The starting design is a 75-residue minibinder with two helices, directed at TsaE, a tRNA threonylcarbamoyladenosine biosynthesis protein from Synergistota. All structures and outcomes here are computed, and none has been tested experimentally.

Target sequence: MGDPSRIEKDGFNFVSSSPEETKTLAGHLSRYSFPGLVVLISGLLGAGKTEFVRGFVSSMTRDEVKSPSFTLINEYKGNIPIAHVDLYRIERNASMEISLEEYIREGFIVLVEWPENWDGEEPQESWKIELAMPEDFLQSAGRKNTRLVKATCEGGVACQRLERFISGFRSAWGEVER

Starting binder: GEREREIERLEKRLHALRGIQKKLMFRALGLQQEAEEASGEEAARKKATIARLREINEGYEAQYQETARQYLALQ

Predicted starting complex, target first:
Amino acid sequence: MGDPSRIEKDGFNFVSSSPEETKTLAGHLSRYSFPGLVVLISGLLGAGKTEFVRGFVSSMTRDEVKSPSFTLINEYKGNIPIAHVDLYRIERNASMEISLEEYIREGFIVLVEWPENWDGEEPQESWKIELAMPEDFLQSAGRKNTRLVKATCEGGVACQRLERFISGFRSAWGEVER
Amino acid sequence: GEREREIERLEKRLHALRGIQKKLMFRALGLQQEAEEASGEEAARKKATIARLREINEGYEAQYQETARQYLALQ
Repeated sequence: MGDPSRIEKDGFNFVSSSPEETKTLAGHLSRYSFPGLVVLISGLLGAGKTEFVRGFVSSMTRDEVKSPSFTLINEYKGNIPIAHVDLYRIERNASMEISLEEYIREGFIVLVEWPENWDGEEPQESWKIELAMPEDFLQSAGRKNTRLVKATCEGGVACQRLERFISGFRSAWGEVER
Repeated sequence: GEREREIERLEKRLHALRGIQKKLMFRALGLQQEAEEASGEEAARKKATIARLREINEGYEAQYQETARQYLALQ
């Protein structure tokens, strides 16, 4: 009674049944990205963050998508360059030699895994991608590969672009899965 | 047992139906993105294809709901 159920205007929910579906979703979403956008990708280990990044990056560049490596940041060329950073090993209080703000100013799309460890200024334009495992049996049908993908946004342009994606999705399909 | 085999069969079918529906959905989403960049008759043809894909999906959704009813009845 007290808690209003909110469908955020800037939010999007999708049920993925496989790594391939996660990659495909990310690829479609990436077409609405723009220079200086920060994509914050959260979820527990094994929640599908790497598959999301692979789908997003492979849709935007002809470069080979790199395996995780000793390098903190992987850069990809394209009409809009991409910087992919995994903050898993970076503690919040640790000094960072790499300025993500510089990438943003230079017009990169910045994909950030483990954004909880970000200790810089909050990005002005961002999408937040949350990946989780579902509790609903029918939604999962008991399958281990099922993931819930939630997307929200901050910033005028970021939210306008996400709204265009959601509107196109609704026009194509007729409803949004919760 | 025979009940457990039927439950497994229904689970596989539910998964398969959702897989088909998601493929139709992604095709429709791609066409919608292209239609936004197209004009005239090209845009109209893409929108007509989207409508056809939605109709096909309505058939799969009906099958999904019937299969889900059978599945829940065995729980």

The binder's first helix makes most of the contacts. Its M25, F26 and L29 lie on a largely nonpolar target surface including F14, L25, F165, F169 and W173. On either side, binder K22 pairs with target E21, and binder Q33 and E37 engage target R31. The second helix reaches target S171, A172, W173 and F137. Each mutant is compared with the incumbent, the best design so far.

## Mutant 1: L29F

Binder L29 rests against target H28, F165 and F169. With L29F, the binder is expected to bind about as tightly. The ring also reaches target Y32, G168 and A172, but touching more surface brings no evident advantage, and leucine stays.

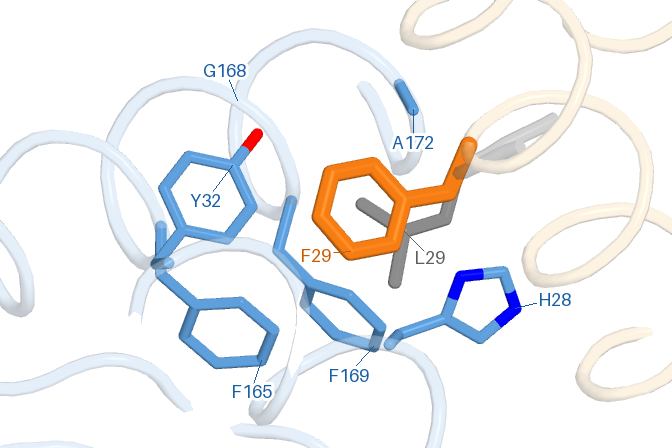
L29F beside target H28, Y32, F165, G168, F169 and A172, with the old side chain gray, the new one orange and target residues blue. The close-ups each come from a single predicted structure, whose polar contacts are dashed; a bond that most other predictions lack is treated as absent in the text.

## Mutant 2: Q21M

Binder Q21 only grazes target W173. For Q21M, the predicted call is reduced binding. The model cannot place this mutant reliably, which so light a contact does not explain. Glutamine stays.

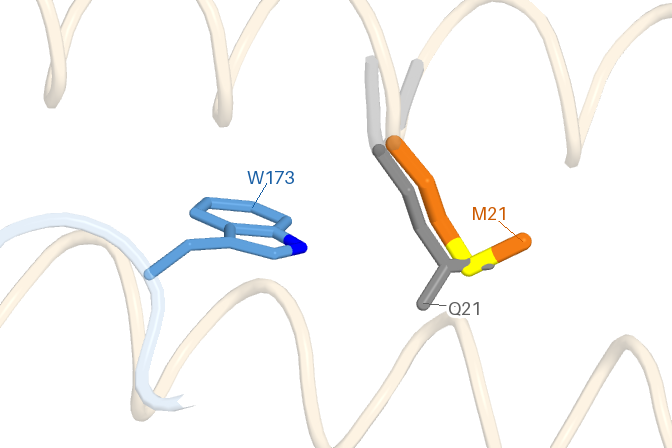
Q21M near target W173.

## Mutant 3: R54T

Binder R54, on the second helix, hydrogen-bonds to the backbone of target S171 and leans on A172. Applied here, R54T is predicted to be detrimental. No dependable binding arrangement emerges; threonine is probably too short to make that bond. We keep arginine.

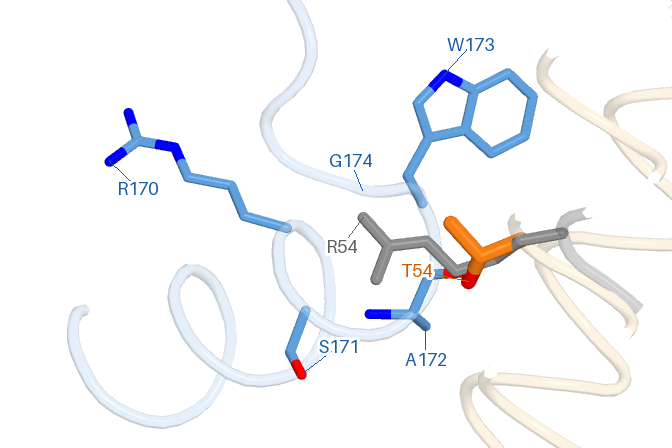
R54T beside target R170, S171, A172, W173 and G174.

## Mutant 4: E36R

Binder E36 brushes target Y32 and G168. With E36R, we expect much the same affinity. Arginine skims only Y32, suggesting that this position contributes little in the present design. The incumbent stands.

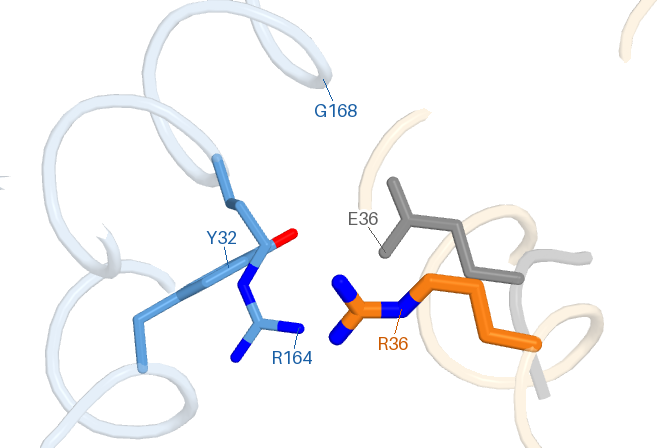
E36R near target Y32, R164 and G168.

## Mutant 5: M25N

Binder M25 nestles among target F14, F169 and W173. The prediction for M25N is weaker binding, and the mutant's placement becomes uncertain. A short polar amide is likely a poor substitute for a flexible, greasy chain among aromatic rings. Methionine stays.

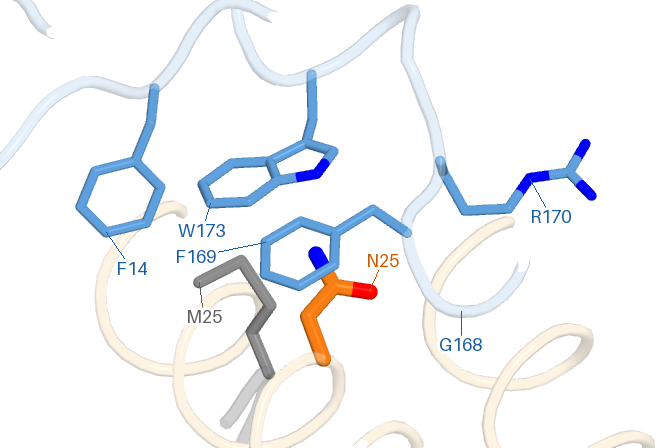
M25N beside target F14, G168, F169, R170 and W173.

## Mutant 6: Q32W

Binder Q32 lies over target G168. Q32W is predicted to benefit binding. Tryptophan covers target S167, G168 and S171, while binder E36 gains a hydrogen bond to target Y32. Glycine has no side chain, so it plausibly leaves a flat patch of helix that suits a broad ring. This mutant becomes the incumbent.

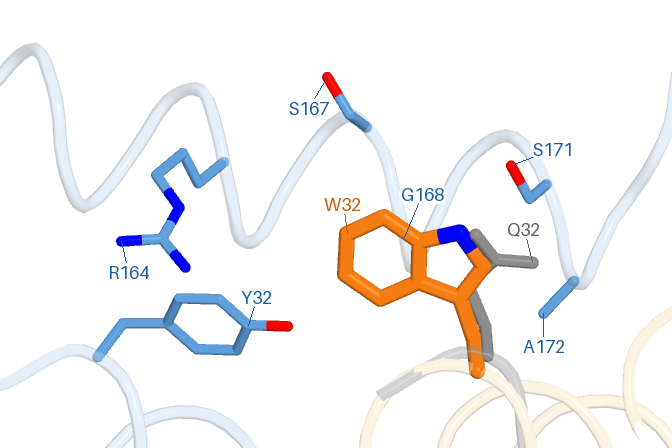
Q32W beside target Y32, R164, S167, G168, S171 and A172.

## Mutant 7: A28I

Binder A28 sits against target A172. With A28I, the binder is expected to bind less tightly. Isoleucine finds no partner beyond A172, and its branched bulk may crowd a close approach between helices. Alanine remains.

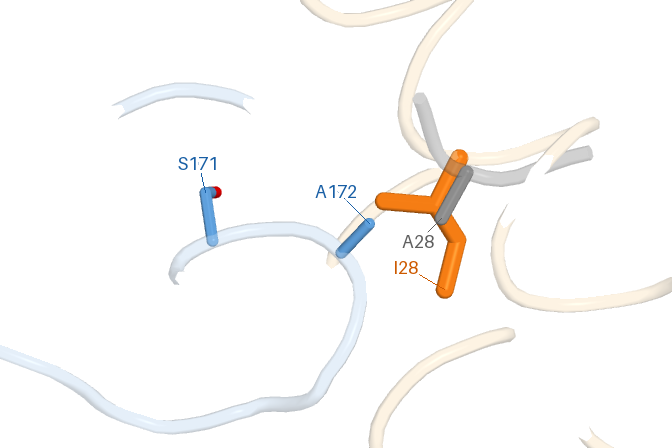
A28I beside target S171 and A172.

## Mutant 8: E36N

Binder E36 now hydrogen-bonds to target Y32. For E36N, the predicted call is reduced binding. Asparagine holds no lasting contact, and binder Q33 loses its bond to the backbone of target H28. The shorter side chain probably cannot reach the tyrosine, so glutamate stays.

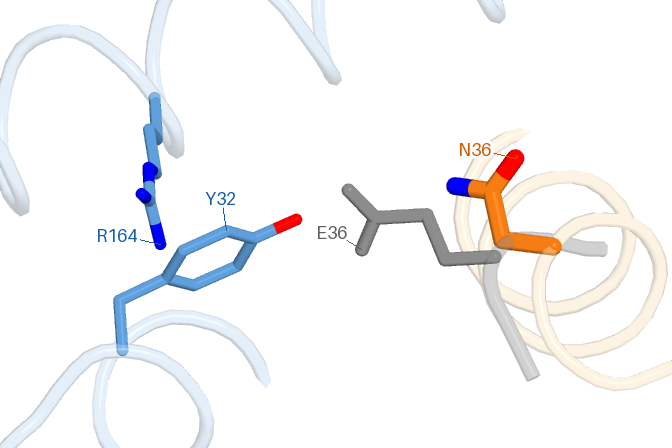
E36N near target Y32 and R164.

## Mutant 9: I50R

In the incumbent, binder I50 just brushes target S171. I50R is predicted to be neutral for binding. Arginine hydrogen-bonds to S171, but binder M25 loses contact with target F14, and binder N57 with target W173. The gain and losses may cancel, and the change is not adopted.

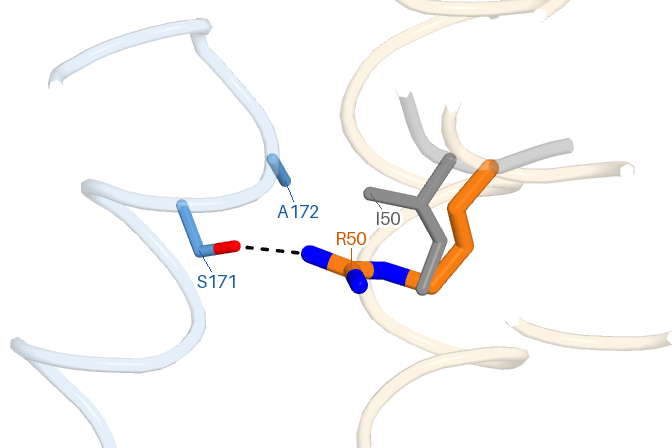
I50R near target S171 and A172.

## Mutant 10: E36L

We return to binder E36 and its bond to target Y32. With E36L, we expect looser binding. The model settles on no trustworthy arrangement. Leucine cannot hydrogen-bond through its side chain; taken with asparagine and the earlier arginine, this suggests a preference for a long polar residue. Glutamate remains.

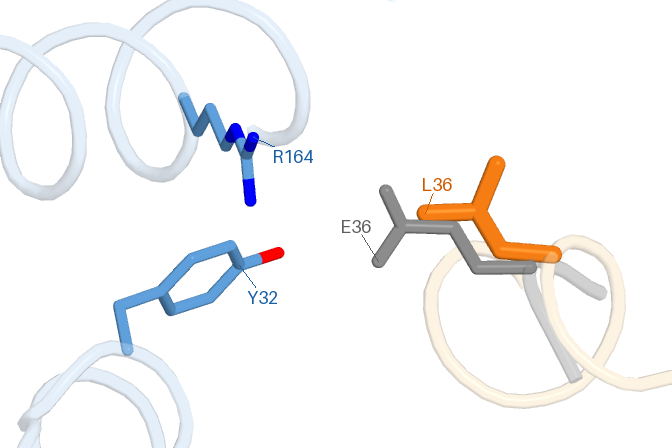
E36L near target Y32 and R164.

## Mutant 11: G59P

Binder G59, in the second helix, has no lasting contact with the target. The prediction for G59P is enhanced binding. Proline makes no steady contact either, while binder H15 and Y71 lose their packing against target R143 and F137, respectively. The contacts do not explain the gain. Proline usually bends or disrupts a helix, so an altered binder shape is one possibility. The change is carried forward.

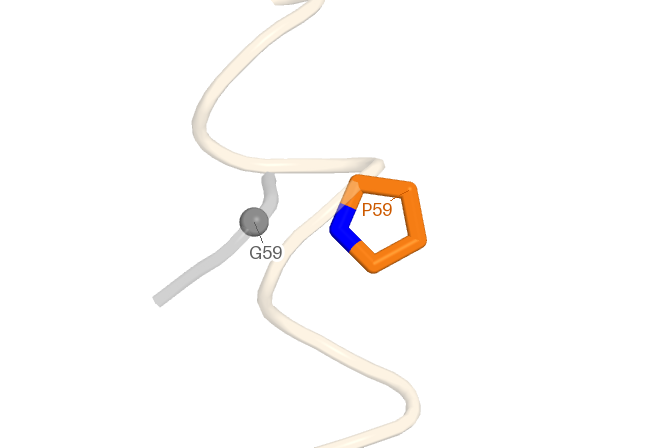
G59P, with no target residue near enough to be drawn.

## Mutant 12: K12E and E34D

Binder K12 has no steady partner, and binder E34 grazes target R31. Applied together, K12E and E34D are predicted to be beneficial. D34 forms a salt bridge with R31, E12 lightly touches target R143, and binder H15 again rests on R143. Acidic groups near target arginines plausibly help, but neither change can be credited alone. Both enter the incumbent.

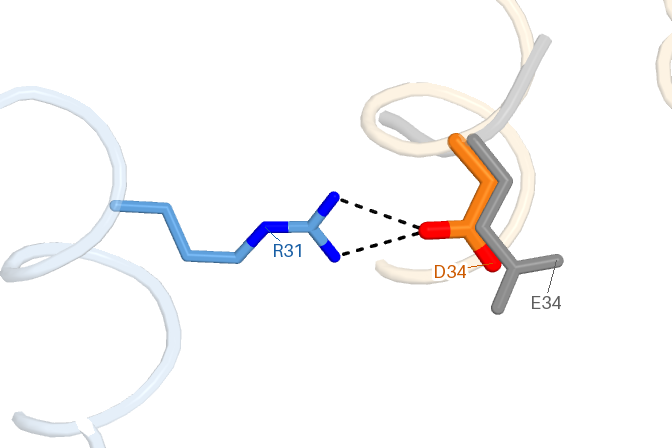
E34D beside target R31.

## Mutant 13: L29F

In the current incumbent, binder L29 contacts target H28, F165, G168 and F169. With L29F, this binder is expected to bind less tightly. The ring again adds target Y32 and A172, but its neighbors shift: binder W32 trades target S167 for A172, and binder A28 trades target A172 for W173. Phenylalanine, tolerated earlier, may be too bulky alongside W32, although other changes have also intervened. Leucine stays.

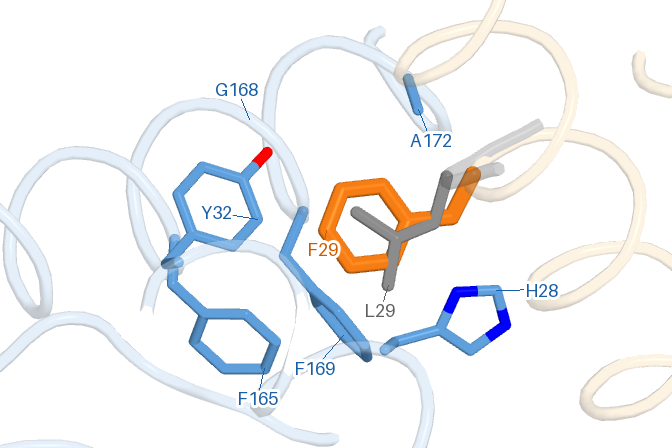
L29F beside target H28, Y32, F165, G168, F169 and A172.

## Mutant 14: E37T

Binder E37 forms a salt bridge with target R31. For E37T, the predicted call is no appreciable effect. Threonine has no steady contact, while binder E36 gains packing against target Y32. The bridge may be dispensable because binder D34 also pairs with R31. The incumbent stands.

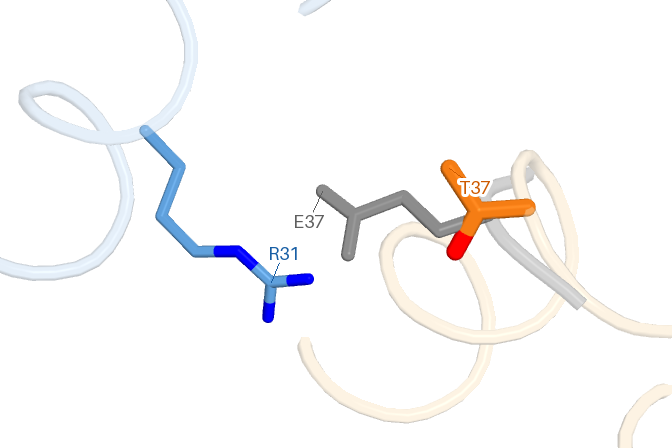
E37T near target R31.

## Mutant 15: F26L

Binder F26 fits against target F14, T24, L25 and H28. F26L is predicted to be detrimental to binding. Leucine still touches F14, T24 and L25, reaches target E21, and hydrogen-bonds through its backbone to H28. However, the packing against H28 disappears, as does the salt bridge from binder K22 to target E21. The aromatic ring probably fills this site better, and we retain it.

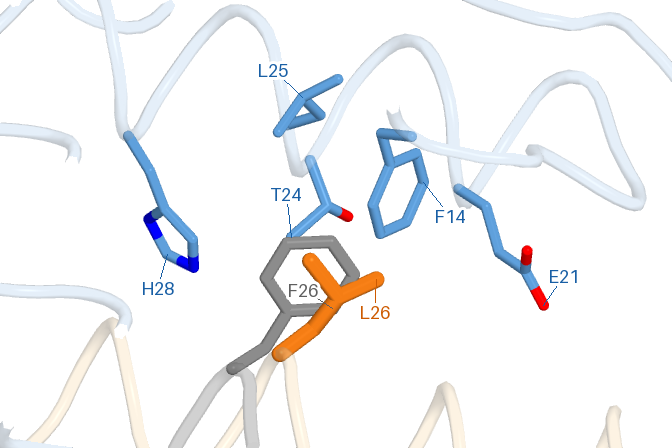
F26L beside target F14, E21, T24, L25 and H28.

## Mutant 16: I50S

By now, binder I50 has no sustained target contact. With I50S, the binder is expected to bind more tightly. Serine has none either, but binder E11, R54 and A68 gain packing against target A141, W173 and L138, respectively, while binder H15 loses a hydrogen bond to target R143. Since the long arginine gave no benefit, a small residue may let the helices settle differently. This is the new incumbent.

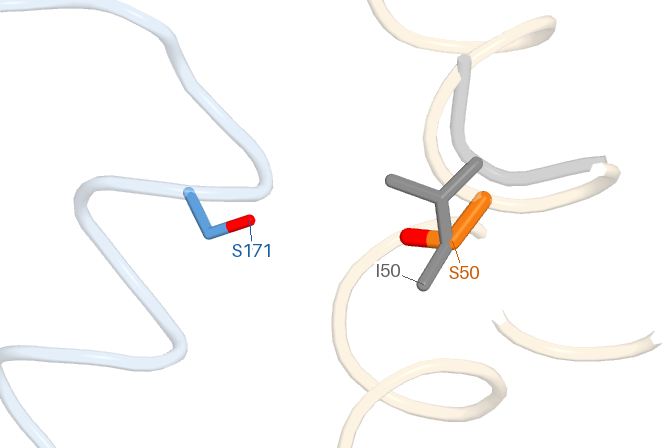
I50S near target S171.

## Mutant 17: E37R

Binder E37 is still paired with target R31. The prediction for E37R is reduced binding. Arginine hydrogen-bonds to the backbone of R31 but brings positive charges together, and binder L29 loses contact with target F165. Because uncharged threonine was tolerated, repulsion is a likelier cause than the missing salt bridge. Glutamate stays.

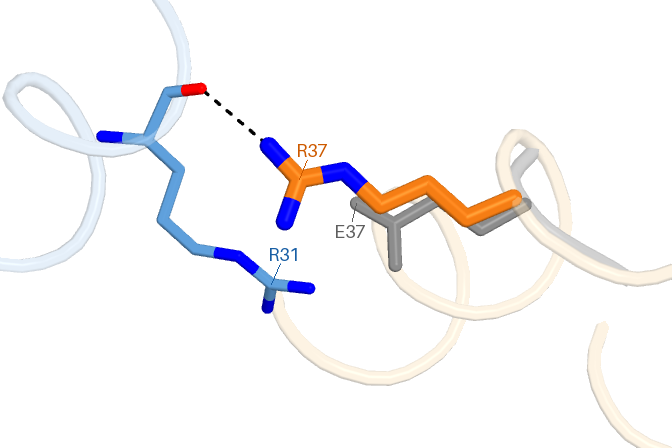
E37R beside target R31.

## The final design

The best design carries K12E, Q32W, E34D, I50S and G59P. It is predicted to bind far better than the start, with a confidently modelled interface.

Final binder: GEREREIERLEERLHALRGIQKKLMFRALGLWQDAEEASGEEAARKKATSARLREINEPYEAQYQETARQYLALQ

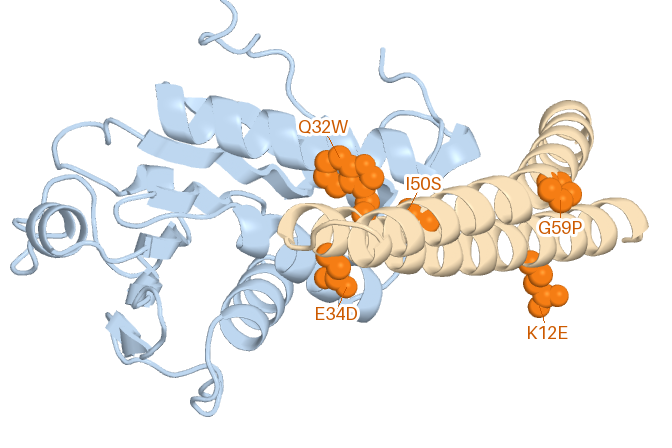
The final complex, with the target pale blue, the binder pale orange and side chains that differ from the start as orange spheres.

The predictions favor a closely fitted nonpolar center on the binder's first helix: methionine at 25 against target F169 and W173, an aromatic ring at 26 against target F14 and H28, a small residue at 28, leucine at 29, and tryptophan at 32 over target G168.

Around this center, they favor polar partners. In the final model, binder K22 pairs with target E21, binder Q33 and D34 engage target R31, and binder E36 meets target Y32 and R164. Binder Q21 is worth retaining, as is the reach of binder R54 to the backbone of target S171. Serine at binder position 50 and proline at 59 appear to help indirectly.

Within the binder, the predictions advise against added bulk at 28 or 29, a smaller side chain at 26, short polar residues at 25 or 54, and a short or nonpolar residue at 36. Position 37 can give up its negative charge, but should avoid a positive one beside target R31.